A binder for this site on the PilL N-terminal domain-containing protein of Enterobacteriaceae must cover a hydrophobic patch, where a helix meets a loop, while satisfying the charges and amides around it. The binder here is a nanobody. All structures and outcomes below come from computation, not measurement.

Target sequence: MPEVVRYDRYLLINTRPDEAQRNPLHQVVNINLPLNLKLTVGDAFTWLLKQSGYSLCADDHPTQFLAGKPLPLSQYRLGPMRLEEALKTLAGPGWLMQTDVLNREVCFHLNTSGTGDYHA

Starting nanobody: EVQLVESGGGVVQPGGSLRLSCAASGFTIRGDILYWYRQAAGIERELIASITPSGSINYVDSVKGRFTISRDNSENTMYLQMNSLRAEDTGLYYCAAFVSNRGSSGLYWGQGTLVTVSS

In silico complex, binder last:
């Protein structure tokens, strides 16, 4: 039975967190990386993922290829946004992000359908 | 509290070697950009080496080929191997980390370790 918040004499607060509040990829981040360094996309991924407990997939060729690309200067400063949106933005169009919640890993692969659009 | 502690400094003769360590506590270094700086007496603090999370390394020209920066994320420690030391390498050596915190970032400094190269 849900608890309700009552203002008056008996204040009841619905403070039970749900599983969505424990998703580290939903946390809000700001990217503000040092402009004087030549960084890769993988550097930015690793820097952002540090606080989430997630890591980039090891031994995944498409993810390694993406991570090796130079980081565009426009992506040294991004946010505020959700961590998952930052990761997708860094990967760019044409890449899909896959998350392994059990192993706390993020992988990327090319969108073989061309766009990846969904219709509800 | 974020803390970086350097060690391994000392007195060495020209041509000698030293290995500096930078141990982190209160945070993990895994995703951070890490730096070594040095400061000779009366001179500005100088960036000498950097290492990114992916392992990309940069050195100032005066130490290329003589110094090697490395990181060991499992030991939460960064190193600077200094070979072929010269008198001009004398100074206070600092480690620094460009730390990722939730929603923010910042540069954190160690206290320094003294390296003296003299005959």
């Amino acid at each position: 039975m849900p608890e309700v918040v009552r203002y008056d004499r008996y204040l009841l607060i619905n403070t039970r967190p749900d599983e969505a509040q424990r998703n580290p990829l939903h946390q809000v981040v700001n990217i503000n990386l040092p402009l004087n360094l030549k960084l890769t996309v993988g550097d930015a991924f690793t820097w952002l993922l540090k606080q989430s407990g997630y890591s980039l997939c090891a031994d995944d060729h498409p993810t390694q290829f993406l991570a090796g690309k130079p980081l565009p200067l426009s992506q040294y400063r991004l946010g505020p946004m959700r961590l998952e949106e930052a990761l997708k933005t860094l990967a760019g169009p044409g890449w899909l992000m896959q998350t392994d919640v059990l192993n706390r890993e993020v992988c990327f692969h090319l969108n073989t359908s061309g766009t990846g659009d969904y219709h509800a | 509290e974020v803390q970086l502690v350097e060690s391994g400094g000392g007195v060495v003769q020209p041509g000698g070697s030293l290995r500096l360590s930078c141990a982190a506590s209160g945070f993990t270094i895994r995703g951070d950009i890490l730096y070594w700086y040095r400061q000779a007496a009366g001179i500005e603090r100088e960036l000498i080496a950097s290492i990114t999370p992916s392992g990309s390394i940069n050195y100032v020209d005066s130490v290329k080929g003589r110094f090697t920066i490395s990181r060991d994320n499992s030991e939460n420690t960064m190193y600077l191997q200094m070979n072929s030391l010269r008198a001009e390498d004398t100074g206070l050596y600092y480690c620094a980390a460009f730390v990722s915190n939730r929603g923010s970032s910042g540069l954190y400094w160690g206290q320094g370790t003294l390296v003296t190269v003299s005959s």

Numbering is sequential along each chain, not by antibody convention. Each round mutates the reference, the best nanobody so far, and is judged against it. Target residues are labelled as such; all others are the binder's.

In round 1, R30→E in CDR1 and S50→L in CDR2 together greatly strengthen predicted binding. R30 has no stable partner, whereas E30 grazes target K50; position 50 only brushes target L37, before and after. Reversing a charge near the lysine may help, but the pose also shifts, and these faint contacts cannot apportion the gain. Both mutations enter the reference.

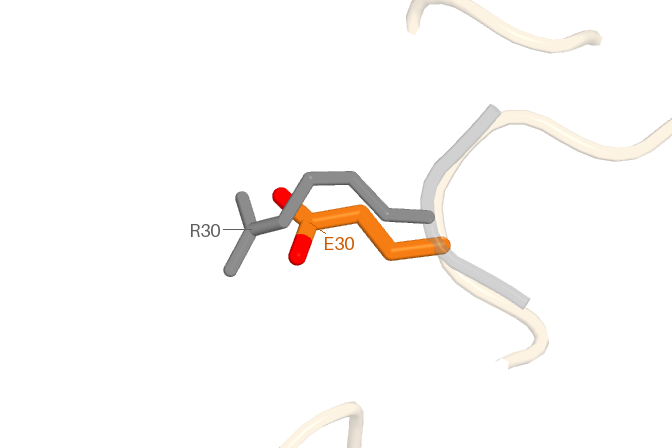
R30→E, with no target residue near enough to draw; close-ups show old side chains in gray, new ones in orange and target residues in blue. The close-ups each come from a single predicted structure, whose polar contacts are dashed; the text goes by what most predictions agree on, which may be fewer bonds.

Round 2 pairs S54→K in CDR2 with F98→E in CDR3, and the predicted consequence for complex formation is a large loss. S54 hydrogen-bonds to target D43, and F98 lies against target N32, L33, P34 and W47. The variant cannot be placed reliably. Losing the hydroxyl or burying a carboxylate could each be responsible.

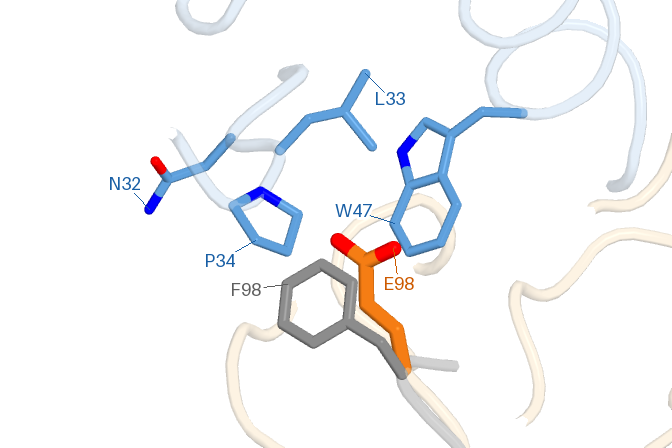
F98→E, overlaid on the reference pose beside target N32, L33, P34 and W47.

If P53→K is made in CDR2, as in round 3, the reference is expected to remain by far the better binder. Proline rests against the target helix at D43 and T46, while lysine yields no dependable pose. A long, flexible cation probably replaces neither the ring's compact fit nor its restraint on the loop.

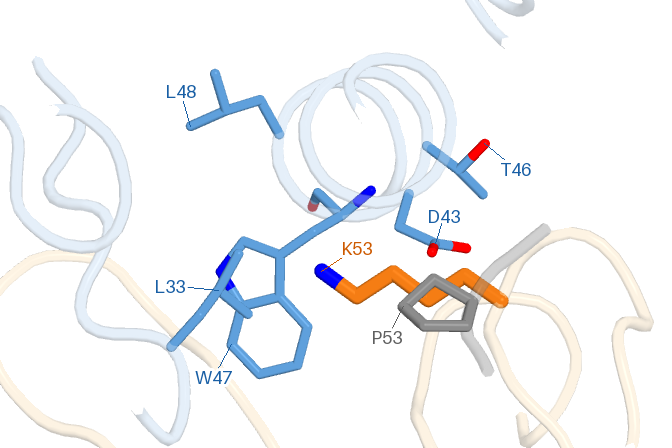
P53→K, overlaid on the reference pose near target D43, T46 and W47.

Round 4, D32→W in CDR1 with F98→Y, gives what is predicted to be a much worse binder. No convincing complex emerges. Tryptophan cannot keep the salt bridge from D32 to target K50, and tyrosine adds a hydroxyl near target P34 and W47; either change may be costly.

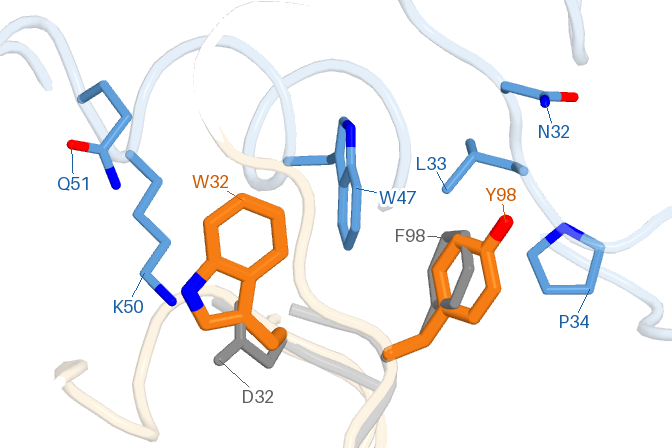
D32→W and F98→Y, overlaid on the reference pose with target P34, W47 and K50.

In round 5, G31→Q in CDR1 sharply weakens modelled binding. Glycine sits just within reach of target T46, W47 and K50, and glutamine leaves the pose uncertain. The position may lack room for a side chain or need glycine's backbone freedom.

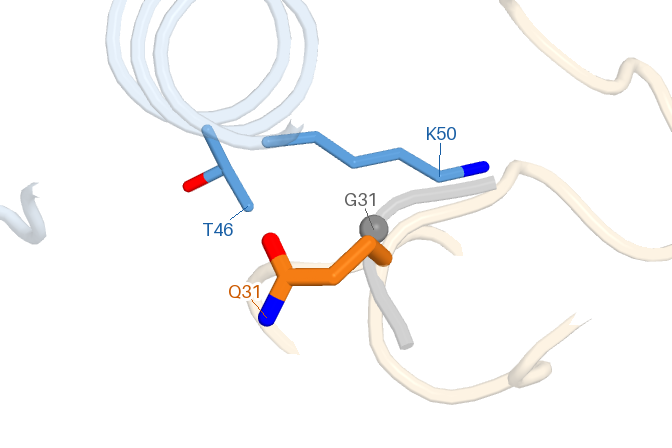
G31→Q beside target T46 and K50.

Round 6 makes S104→N in CDR3, with essentially no difference to predicted complex formation. Neither residue engages the target consistently, which probably explains the tolerance. The reference keeps serine.

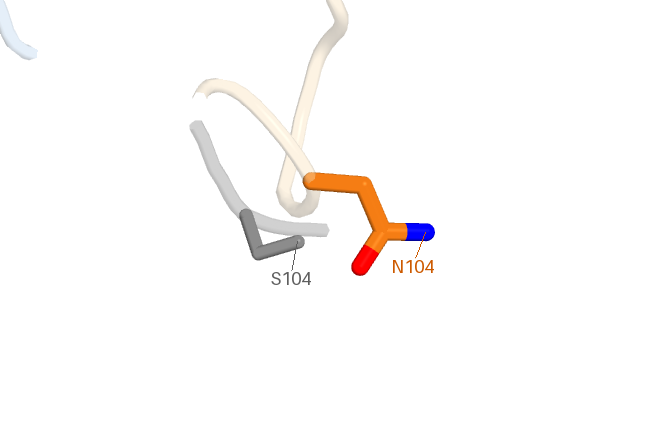
S104→N, with no target residue close enough to show.

With S105→N in CDR3, round 7 is expected to outperform the reference. Both residues lean on target W47, but asparagine adds a hydrogen bond to target Q51. Its amide apparently reaches a polar partner beyond serine's range without sacrificing packing. N105 is carried forward.

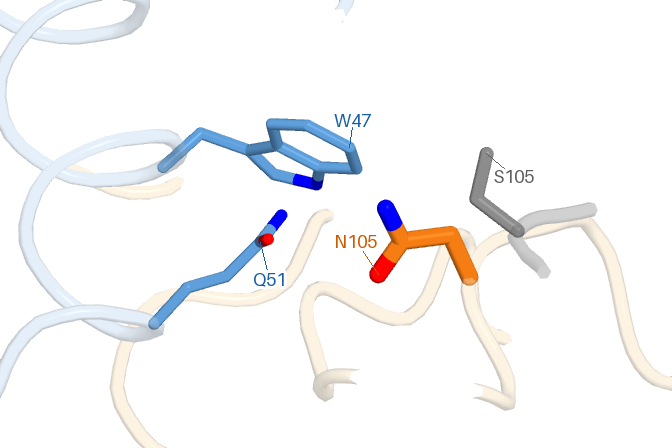
S105→N with target W47 and Q51.

Round 8, I33→L in CDR1, yields a worse binder in the model. Both isomers contact target P34 and L37, and D32 even gains packing against target K50. The contacts do not explain the decline, although isoleucine's β-branched shape may suit the loop better.

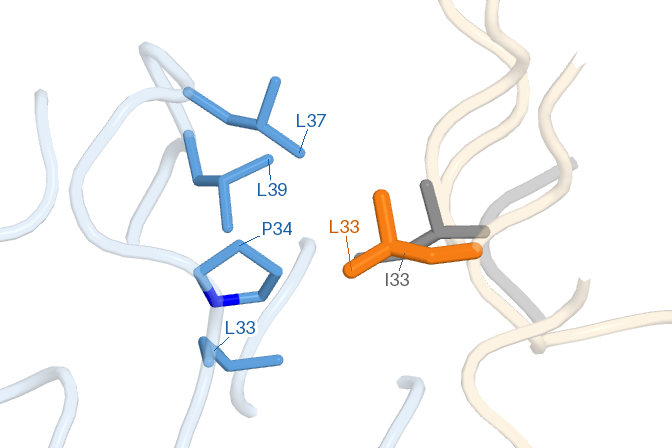
I33→L among target L33, P34, L37 and L39.

In round 9, S100→G in CDR3 greatly weakens predicted binding. Serine nestles against target W47 and K50 and hydrogen-bonds to the target's W47 backbone and Q51. Glycine merely skims target W47, and hydrogen bonds from the F98 backbone to target W47 and from N105 to target Q51 also disappear. The hydroxyl seems to position its neighbours as well as itself.

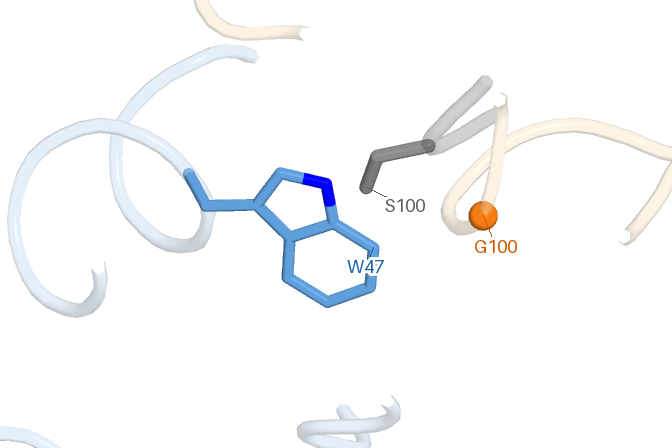
S100→G at target W47, with the reference overlaid on the variant's pose.

Round 10 introduces R102→Y in CDR3, and the computed effect on complex formation is a loss. Arginine hydrogen-bonds to target Q27 and the backbone of target Q51; tyrosine instead lies against target Q27, V29 and Q51. F98 also loses its hold on target N32 and L33 and its backbone bond to target W47. Aromatic packing appears a poor exchange for hydrogen bonds at this polar edge.

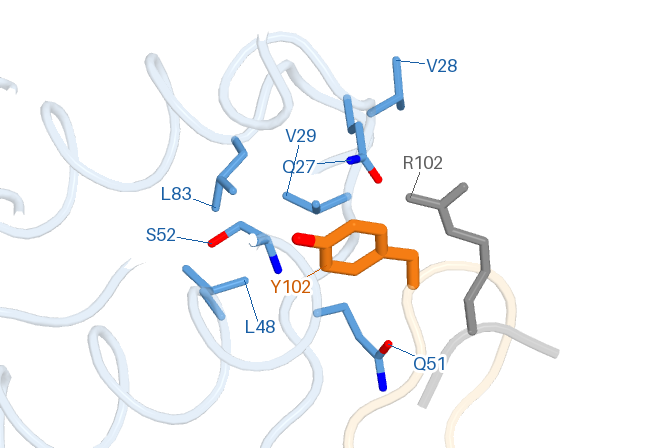
R102→Y near target Q27, V29 and Q51, with the reference overlaid on the variant's pose.

If S100→F is adopted, as in round 11, the reference is predicted to stay far ahead. Phenylalanine contacts target W47 and Q51 and bonds to the latter through its backbone. As with glycine, however, the hydrogen bond to the backbone of target W47 is lost, along with the same F98 and N105 bonds. This suggests that bulk cannot substitute for the hydroxyl.

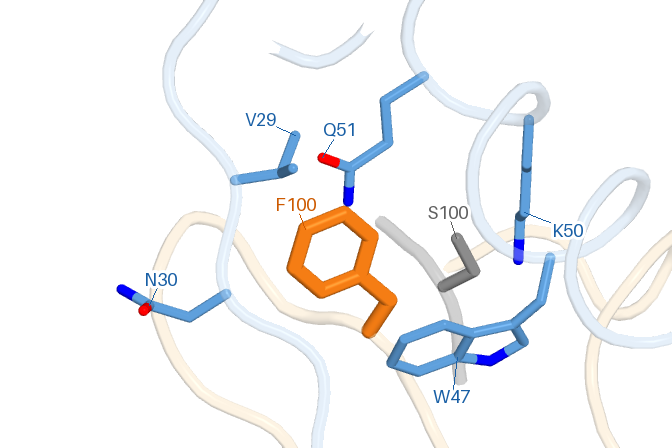
S100→F with target V29, N30, W47, K50 and Q51.

Round 12, G31→H with N105→L, produces a far poorer predicted binder. It has no trustworthy pose. Histidine may crowd target T46 and K50, consistent with round 5, while leucine cannot hydrogen-bond to target Q51 as N105 does. The two effects are not separated.

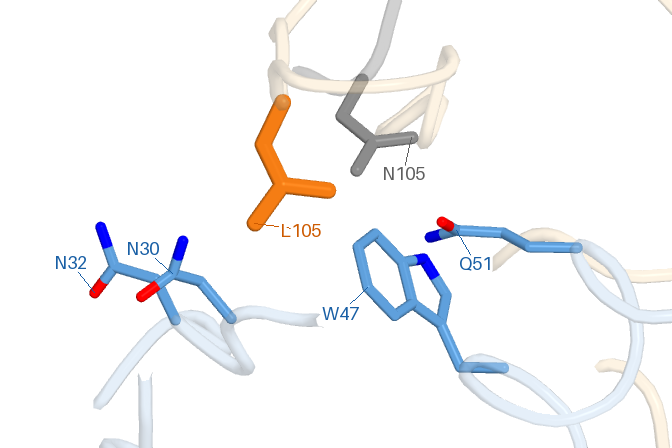
N105→L, overlaid on the reference pose with target N30, N32, W47 and Q51.

In round 13, N105→Q weakens computed binding. Glutamine still meets target W47 but hydrogen-bonds to the backbone of target N30 instead of target Q51. The E30 and F98 backbones lose their bonds to target K50 and W47, respectively, and P53 parts from target W47. One extra methylene may be enough to nudge the interface out of register.

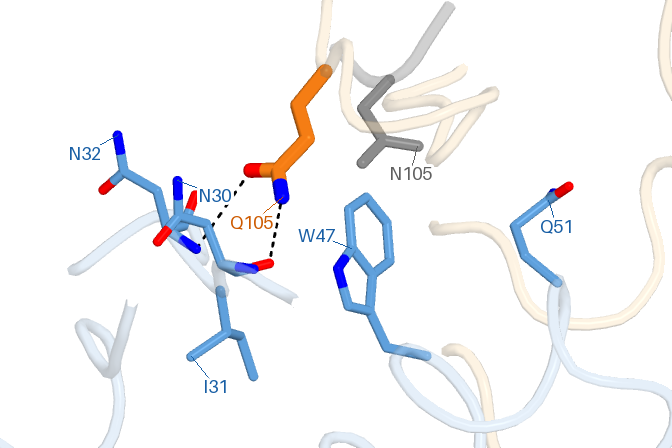
N105→Q beside target N30, W47 and Q51.

Round 14 makes F98→L, and the predicted consequence for the complex is a gain. Leucine keeps target P34 and W47 but gives up target N32 and L33. Meanwhile D32, I33 and S54 gain packing against target K50, W47 and D43, respectively. The smaller side chain may let the other loops settle closer, outweighing lost hydrogen bonds, including those from S100 and N105 to target Q51. L98 joins the reference.

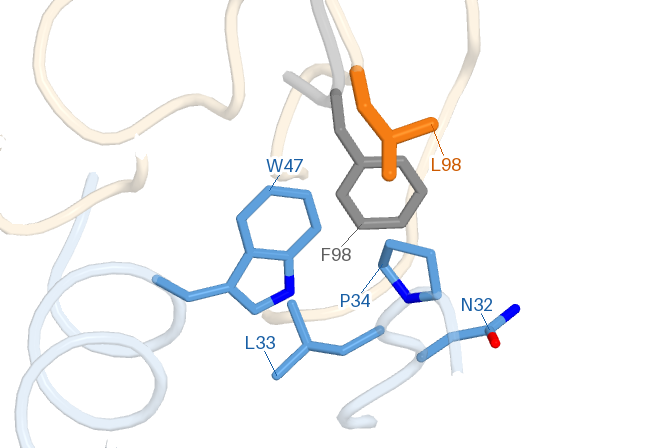
F98→L with target N32, L33, P34 and W47.

With L98→M and N105→Y, round 15 is expected to fall far short of the reference. L98 covers target P34 and W47, while N105 touches target W47 and now bonds to the backbone of target N32. The variant's placement is unresolved. Longer side chains may overcrowd the tryptophan, though neither can be blamed individually.

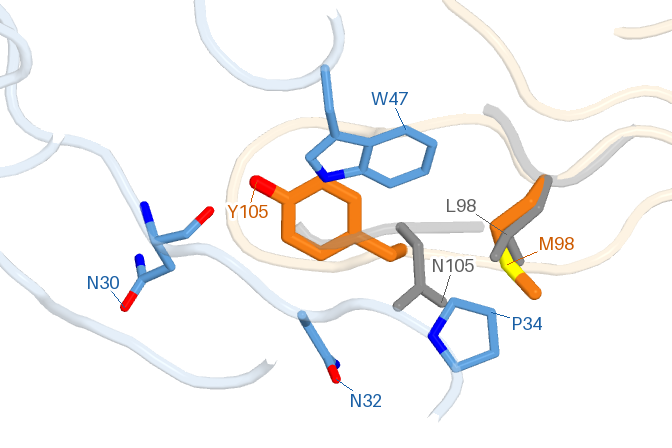
L98→M and N105→Y, overlaid on the reference pose with target N30, N32, P34 and W47.

Round 16, R102→M, is modelled as a much worse binder. Arginine hydrogen-bonds to target Q27, rests on target V29 and pairs backbones with target N30; methionine makes no lasting contact. The pose shifts, G103 loses its bonds to target N32 and W47, and D32 its packing against target K50. As in round 10, the guanidinium group appears to anchor CDR3.

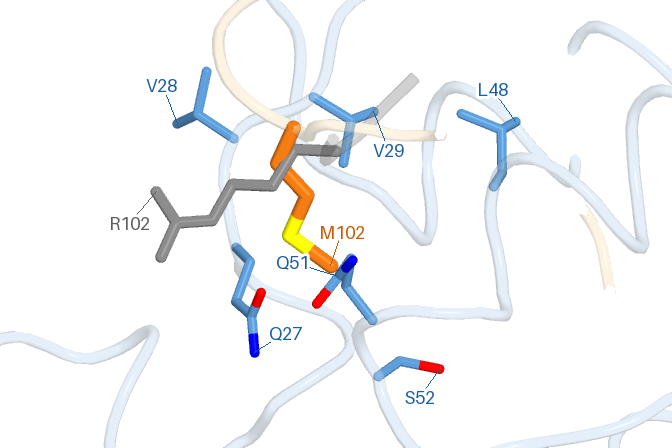
R102→M near target Q27, V29 and Q51.

The best design is that of round 14, which carries R30→E, S50→L, F98→L and S105→N. Its interface is confidently modelled, and its predicted binding far exceeds that of the starting nanobody.

Final nanobody: EVQLVESGGGVVQPGGSLRLSCAASGFTIEGDILYWYRQAAGIERELIALITPSGSINYVDSVKGRFTISRDNSENTMYLQMNSLRAEDTGLYYCAALVSNRGSNGLYWGQGTLVTVSS

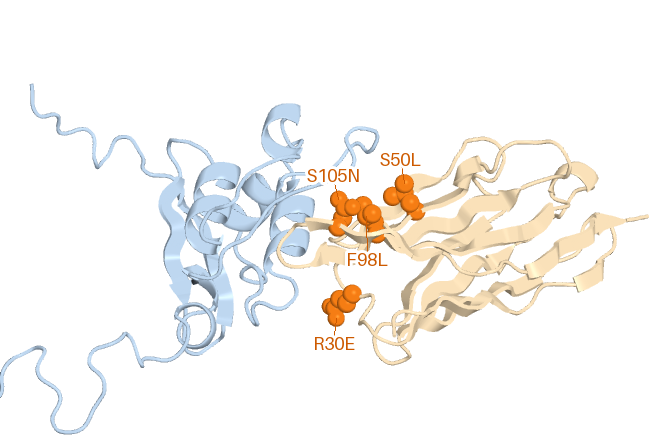
The final complex, with the target pale blue, the binder pale orange and side chains that differ from the start as orange spheres.

The predictions favor compact packing around target P34 and W47, bordered by well-placed polar groups. Isoleucine suits position 33 better than leucine, and leucine suits 98 better than phenylalanine. Along the target helix, P53 supplies packing, T52 and S54 hydrogen-bond to target D43, and D32 pairs with target K50. In CDR3 the preferences are a small hydroxyl at 100, arginine at 102 and a short amide at 105, while the backbone of residues 102 to 104 pairs with the target loop at N30 and N32. E30 and L50 are supported only as a pair. The predictions argue against bulk at 31, lysine at 53, glycine or phenylalanine at 100, largely hydrophobic replacements at 102 and a longer amide at 105.